# Fitting a nanobody to an RNA 2',3'-cyclic phosphodiesterase

This site on the RNA 2',3'-cyclic phosphodiesterase of Halobacteria mixes arginines, aspartates, histidines and aromatic rings. A binder must accommodate both signs of charge while covering the nonpolar surface between them. Every verdict on binding here comes from a prediction, and the structures too are computed rather than measured.

Target: MPRLFVSVDLPERLTGAFADVQELLRGTESLRFTDPAQAHCTLKFLGDADESRVGDVVEALESAVDSAAVDPFESEVGGLGVFPSTDYISVVWVGIRERYGADELTRLAEAVERETVNRGFDEADHTFTPHFTLARMDDARGKREVLDYLDEDPTVGRFEVDEIRLTESTLTEEGPEYETRARVSL

Starting nanobody: QVKLEESGGGSVQTGGSLRLTCAASGRTFILDIMGWFRQAPGKEREFVSGIFRSGSPLGYADSVKGRFTISRDNAKNTVDLQMNSLKPEDTAIYYCAAQDIDDPPDGPYGFHYWGQGTQVTVSS

A model of the two together, with the target as the first chain:
Amino acid sequence: MPRLFVSVDLPERLTGAFADVQELLRGTESLRFTDPAQAHCTLKFLGDADESRVGDVVEALESAVDSAAVDPFESEVGGLGVFPSTDYISVVWVGIRERYGADELTRLAEAVERETVNRGFDEADHTFTPHFTLARMDDARGKREVLDYLDEDPTVGRFEVDEIRLTESTLTEEGPEYETRARVSL
Amino acid sequence: QVKLEESGGGSVQTGGSLRLTCAASGRTFILDIMGWFRQAPGKEREFVSGIFRSGSPLGYADSVKGRFTISRDNAKNTVDLQMNSLKPEDTAIYYCAAQDIDDPPDGPYGFHYWGQGTQVTVSS
């Protein structure tokens, strides 16, 4: 069964700047950094789905884009954050600037949520926070250093969001591999 | 293909103890951090405790520190929550949750897999 999520991917031209932001954290213990070439903003995690349902998902995405009525927009990637919270850090991420694309991404994510739920996929159990994951923590040793960096407020860059993707994730012994199953233009 | 099942819930009096167990089955190799959340009637679901794949605790909510202990057995694919000195305020449905190892989180807690929950009731 394919493991699916809906994403907006970081363009190749920004992978260097993304890696430069990761470098701010390089001295921190117990961080497992993501591959900048695979960086993406997840709009909805769908999980395991029967191959026969892929067509239904693509139709849901087409309906979502149509109903959201969001034209292609510029987003600015910047600002550090953590999940679940500053008290309990498992993920370090870079966000989308509130006045530069975050509202548009949120409208897209809400439309994707509605259309996929209408077709029998599970409801999300949390509020959407647009982000690109920089690193995951393997244990708590690096927490203090991560907290010190939160004030840095770095910027990765700006890019135009003009499509959303249906992405398949496959976990291999060498790490995750991603395949684009479909693209839906805004 | 990942299933999380909670067990060990029930009713106890104030000061009692319970041990919750979460058993993961299916493609468990995709699981990273695991943990426990709880939800009392009419309240939001809240983080209780989490544990890294390494076995180190991610942390404990202030309301349970010193009373609850999280532990993990990767060979058995289980996560336990030992709950001591229970109070009426601990009454809730307790949910096991897990993060996907390679998928970015899409929310404040970033947990993608959830159990159905087990009821814990602490009487005065």

Numbering is sequential along each chain, not by an antibody scheme. Substituted residues belong to the binder, and their contact partners to the target. Each mutant is built on and compared with the current lead, initially the starting nanobody.

## Phe52→Lys/Tyr109→Thr

Phe52 in CDR2 lies along target residues Met137 to Ala140, and Tyr109 in CDR3 rests on Pro84. What follows from replacing both rings?

Prediction: Computed binding goes down sharply. Lys52 forms a salt bridge with Asp138 but sits near target Arg32, while Thr109 only grazes Pro84. Lost aromatic packing probably outweighs the new charge pair.

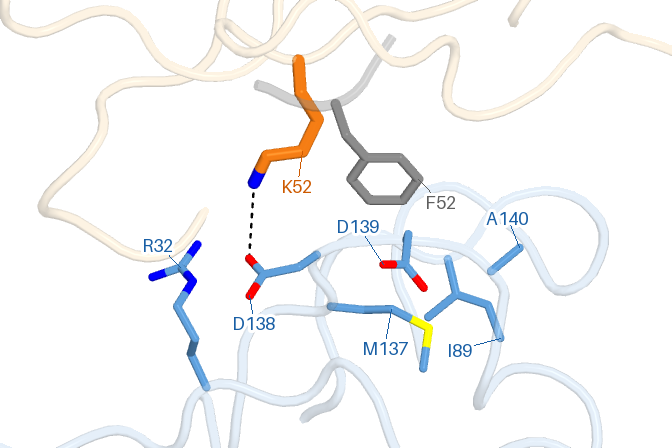
Phe52→Lys near target Arg32 and Asp138, with the old side chain gray, the new one orange and target residues blue. In every panel, a dashed line is a polar contact in that particular model; the description keeps to bonds found in a majority of the models.

## Ser56→Asp/Gly110→Asp

Ser56 in CDR2 skims Asp139, and Gly110 in CDR3 has no steady partner. How do two added carboxylates fare?

Prediction: The modelled interface improves, and this mutant becomes the current lead. Asp110 hydrogen-bonds to His126, Asp56 contacts Asp139, and binder framework Arg45 gains a salt bridge with Asp125. These gains apparently offset placing both new acids near target aspartates.

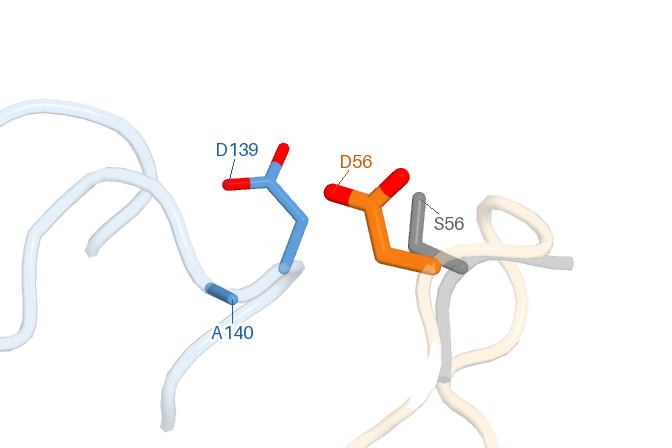
Ser56→Asp beside target Asp139 and Ala140.

## Leu58→Val/Asp102→His

Leu58 in CDR2 leans on Tyr88, while Asp102 in CDR3 meets Leu171 and Pro176. What do valine and histidine change?

Prediction: Predicted affinity decreases. His102 keeps those neighbours and adds Gly175, but Val58 hardly reaches Tyr88. Shorter reach or the missing negative charge could be responsible.

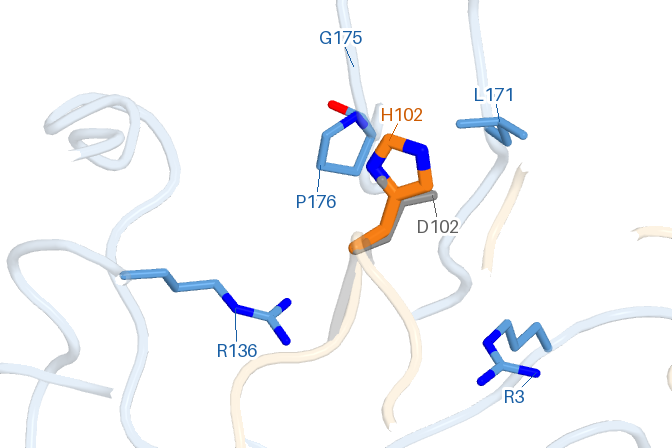
Asp102→His with target Leu171, Gly175 and Pro176.

## Asp103→Gly/Asp110→Ile

In CDR3, Asp103 touches Phe45 and Asp110 bonds to His126. What happens without these acids?

Prediction: The modelled interface deteriorates. Both replacements make only glancing contact, and the His126 bond from position 110 disappears, plausibly leaving the loop less well anchored.

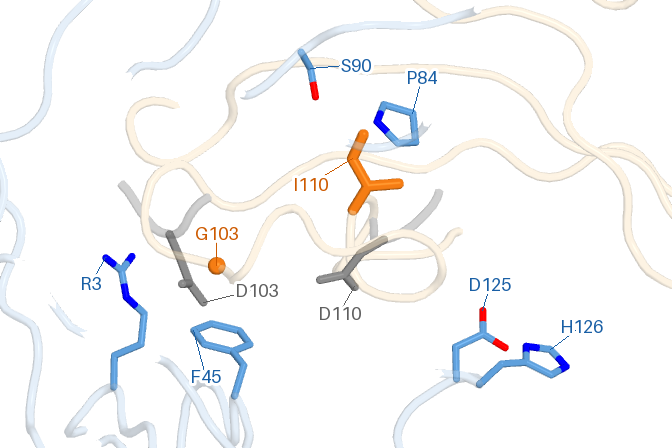
Asp103→Gly/Asp110→Ile with target Phe45, Ser90 and His126.

## Asp103→Asn/Pro108→Asp

Asp103 adjoins Phe45, and Pro108 in CDR3 nestles against Phe83 and Pro84. Does moving a negative charge along the loop matter?

Prediction: The pair is predicted to diminish binding. Asn103 retains Phe45, whereas Asp108 makes little contact. A carboxylate is probably a poor match for that nonpolar patch.

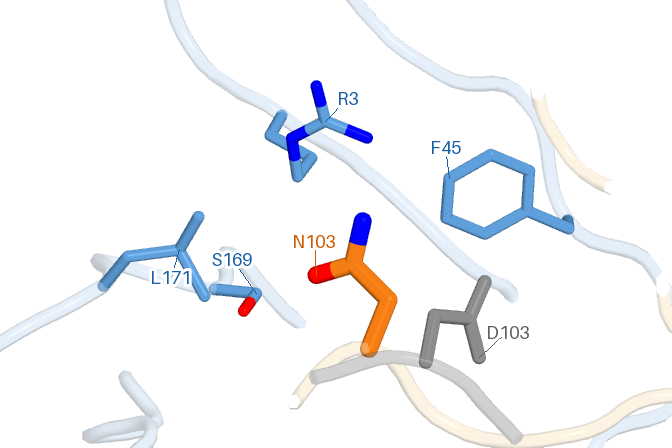
Asp103→Asn near target Arg3 and Phe45.

## Asp100→Glu/Pro105→Ile

In CDR3, Asp100 pairs with Arg3 and bonds through its backbone to Arg136, while Pro105 touches Val91. How do larger side chains fare?

Prediction: Computed binding goes up, and both substitutions are kept. Glu100 retains the Arg3 salt bridge, Ile105 adds Phe83, Arg136 and a backbone bond to His131, and binder Asp102 now pairs with target Arg32 and Arg136. Replacing proline may let the loop settle more favorably.

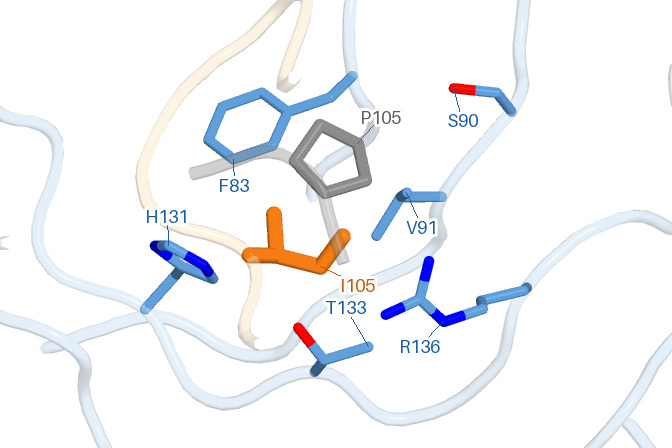
Pro105→Ile among target Phe83, Val91, His131 and Arg136.

## Phe52→Lys/Gly107→Asp

Phe52 covers Met137 to Ala140, and Gly107 in CDR3 brushes Phe83 and His126. What if both become charged?

Prediction: Predicted affinity decreases steeply. The model finds no reliable bound arrangement, so contacts cannot explain the result.

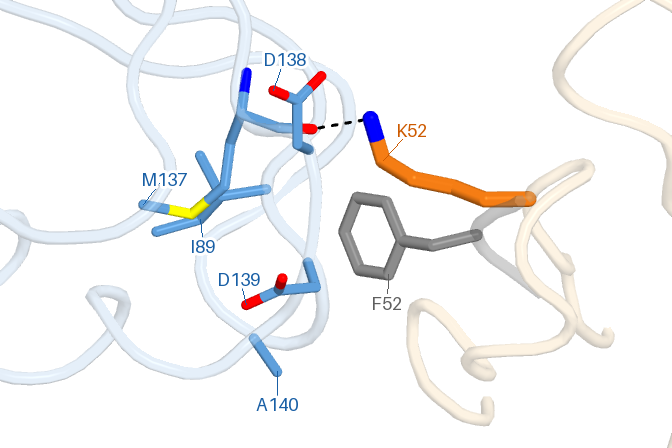
Phe52→Lys with target Ile89 and Met137 to Ala140.

## Gly59→Ser/Pro104→Ile

Gly59 in CDR2 grazes Tyr88, and Pro104 in CDR3 sits against Phe5 and Phe45. What does extra bulk do?

Prediction: The modelled interface deteriorates badly. Ser59 meets Tyr88 and Ile104 adds Thr42 and Tyr178, but binder Asp102 loses both salt bridges. Pro104 may help hold the loop in register.

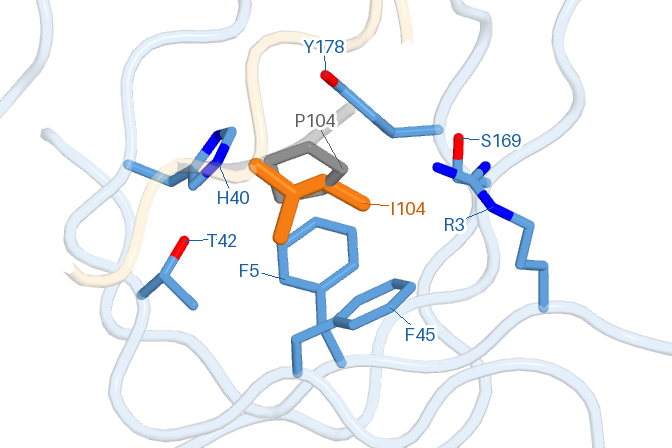
Pro104→Ile among target Phe5, Thr42, Phe45 and Tyr178.

## Ser54→Tyr/Tyr109→Asn

Ser54 in CDR2 skims Asp138 and Asp139, while Tyr109 rests on Pro84. What comes of adding one ring and removing another?

Prediction: Computed binding goes down. Tyr54 contacts Asp138, but Asn109 scarcely reaches Pro84, and binder Asp102 loses its Arg136 pairing. The new ring seemingly fails to cover these losses.

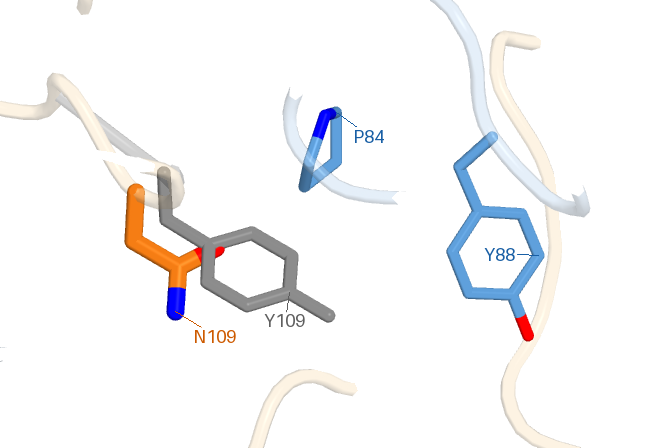
Tyr109→Asn beside target Pro84 and Tyr88.

## Leu58→Phe/Asp102→Trp

Leu58 lies along Tyr88 to Ser90, and Asp102 bridges target Arg32 and Arg136. How do aromatic replacements compare?

Prediction: Predicted affinity decreases. Phe58 adds Pro84 and Trp102 covers Leu171, Gly175 and Pro176, but both salt bridges vanish. Charge pairing probably matters more here than added surface.

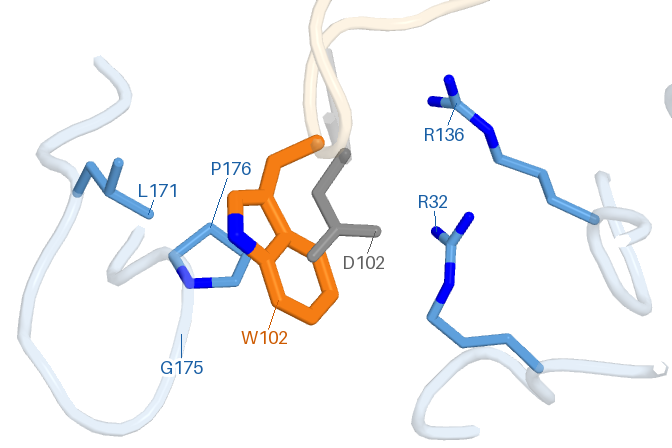
Asp102→Trp with target Arg32, Arg136, Leu171 and Pro176.

## Gly107→Val/Pro108→Val

Gly107 lightly touches Phe83 and His126, while Pro108 contacts both of them and Pro84. What do consecutive valines do?

Prediction: They are predicted to diminish binding greatly. Val107 meets His126, but Val108 only brushes Phe83, and binder Asp103 loses a salt bridge with Arg3. Branched residues may distort a turn suited to glycine and proline.

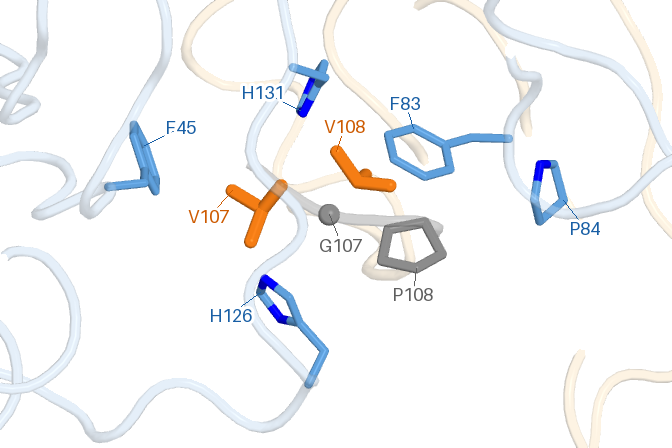
Gly107→Val/Pro108→Val near target Phe83, Pro84 and His126.

## Asp32→Arg/Asp106→Ser

Binder Asp32 in CDR1 pairs with target Arg32. Asp106 in CDR3 touches Thr42 and hydrogen-bonds with Phe45 and His126. What if one charge is reversed and the other removed?

Prediction: The combination is predicted to boost binding and becomes the current lead. Binder Arg32 bonds to the backbones of Ser90 and Met137. Ser106 fits against Thr42 and Phe128, bonds to His126 and pairs backbone to backbone with Thr129. These bonds apparently outweigh repulsion from target Arg32 and Arg136, though neither substitution is tested alone.

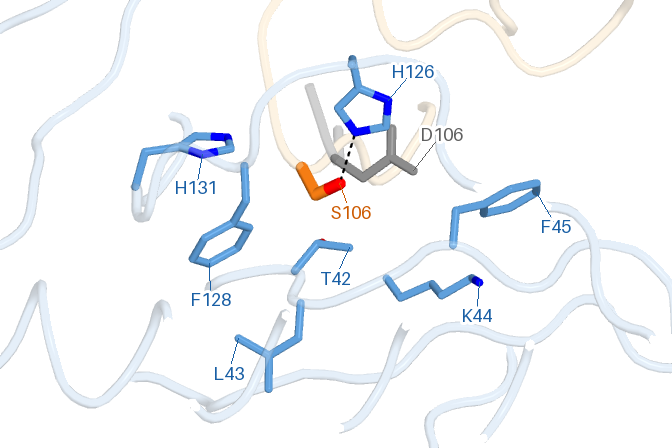
Asp106→Ser among target Thr42, His126 and Phe128.

## Ser106→Asp/Asp110→Gly

Ser106 and Asp110 both hydrogen-bond to His126. What does restoring the starting residues do?

Prediction: Computed binding goes down markedly. Asp106 shifts to Thr133 and Arg136, Gly110 has no steady partner, and salt bridges from binder Arg45 and Asp103 disappear. Losing the hold on His126 probably lets the loop slip.

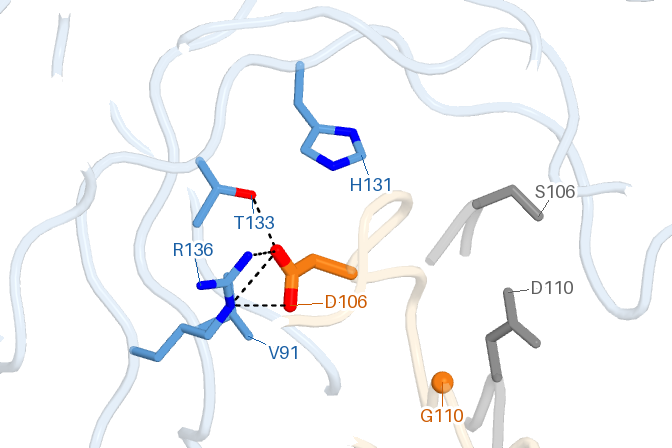
Ser106→Asp/Asp110→Gly near target Thr133 and Arg136, with the old binder overlaid on the new pose.

## Ser54→Ile/Ser106→Gly

Ser54 grazes Asp138 and Asp139, while Ser106 engages Thr42, His126, Phe128 and Thr129. What follows when both hydroxyls go?

Prediction: The modelled interface deteriorates severely. Ile54 contacts Asp139, and Gly106 keeps only the Thr129 backbone bond. Lost serine contacts, or a greasy group beside an acid, could explain it.

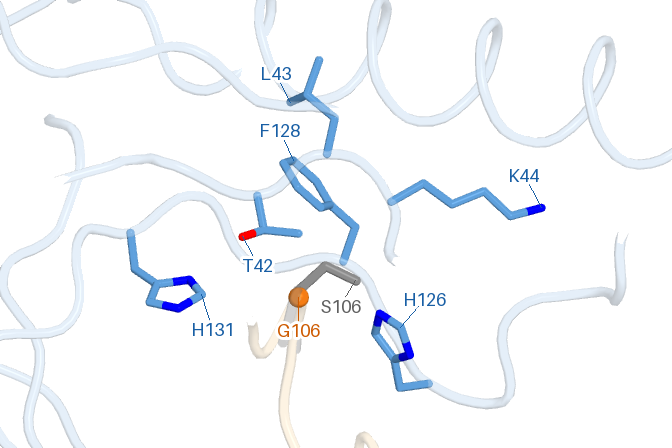
Ser106→Gly with target Thr42, His126 and Phe128.

## Ile105→Gly/Ser106→Asp

Ile105 leans on Phe83, and neighbouring Ser106 bonds to His126 and Thr129. How do glycine and aspartate compare?

Prediction: Predicted affinity decreases. Gly105 leaves Phe83, Asp106 again moves to Thr133 and Arg136, and binder Asp103 loses its Arg3 pairing. The carboxylate may pull the loop toward Arg136 at the expense of other contacts.

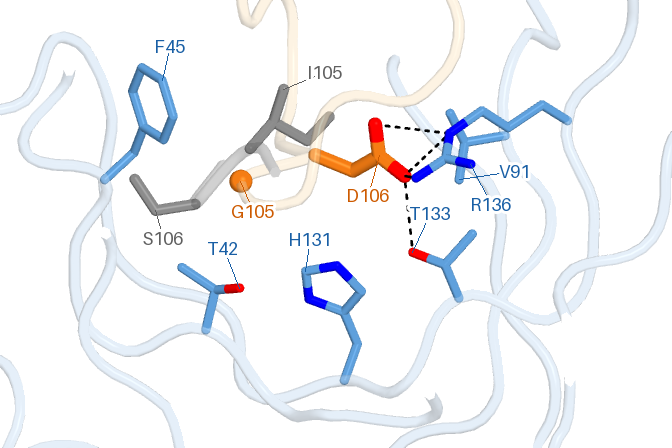
Ile105→Gly/Ser106→Asp near target Thr42, Thr133 and Arg136, with the old binder overlaid on the new pose.

## Phe52→Tyr/Pro108→Phe

Phe52 spans Ser90 and Met137 to Ala140, and Pro108 contacts Phe83 and Pro84. What do an added hydroxyl and a larger ring bring?

Prediction: Computed binding goes down substantially. Tyr52 bonds to the Ile89 backbone and Phe108 adds Ser90, but binder Asp102 loses its Arg136 salt bridge. The contacts do not readily explain so large a drop.

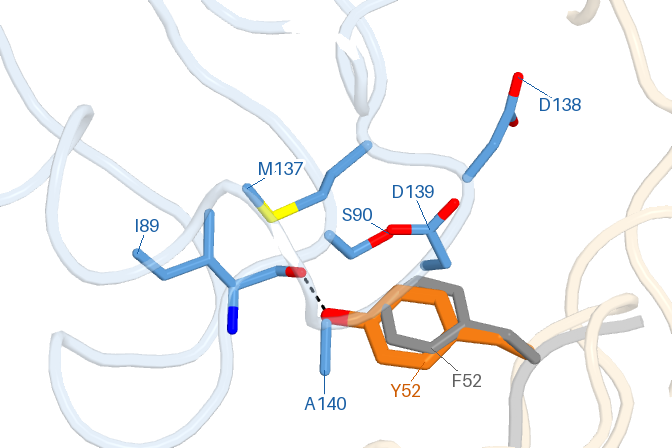
Phe52→Tyr beside target Ile89, Ser90 and Met137 to Ala140.

## Pro108→Met/His112→Trp

Pro108 rests on Phe83 and Pro84, and His112 in CDR3 on Phe45. What happens with bigger nonpolar residues?

Prediction: Predicted affinity decreases sharply. Both positions keep their partners and Trp112 adds Arg3, while binder Glu100 loses its packing against that arginine. Proline's rigidity may matter beyond its contacts, or tryptophan may crowd the site.

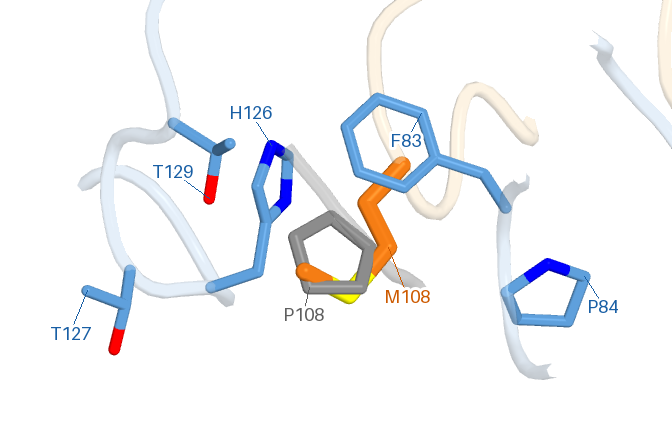
Pro108→Met near target Phe83, Pro84 and His126.

## Asp32→Arg/Ser56→Asp/Asp100→Glu/Pro105→Ile/Asp106→Ser/Gly110→Asp

The best design carries these substitutions, and its predicted binding is far better than that of the starting nanobody, with a confidently modelled interface.

Final nanobody: QVKLEESGGGSVQTGGSLRLTCAASGRTFILRIMGWFRQAPGKEREFVSGIFRSGDPLGYADSVKGRFTISRDNAKNTVDLQMNSLKPEDTAIYYCAAQEIDDPISGPYDFHYWGQGTQVTVSS

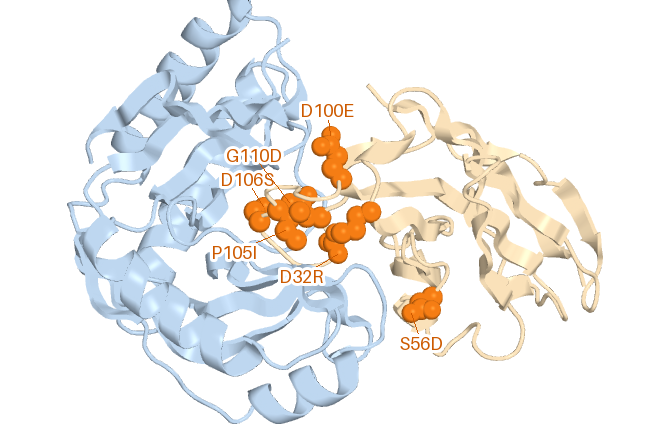
The final complex, with the target pale blue, the binder pale orange and side chains that differ from the start as orange spheres.

## What the predictions favor

Because substitutions come in pairs, preferences at single positions are inferences. The predictions favor an acidic CDR3, with binder Glu100 and Asp103 facing target Arg3, and binder Asp102 bridging target Arg32 and Arg136. They also favor hydrogen bonds from binder Ser106 and Asp110 to target His126, and from binder Arg32 and Asp56 to the target backbone.

For nonpolar contact, they favor binder Phe52 along Met137 to Ala140, Leu58 on Tyr88, Ile105 on Phe83 and Tyr109 on Pro84. Binder Pro104, Gly107 and Pro108 probably preserve the loop's shape.

Changes to avoid in the binder include lysine at 52, neutral residues at 102 or 103, small polar residues at 109, and replacing Ser106 or those shaping residues. Extra bulk is disfavored in these models when it comes at the cost of established salt bridges.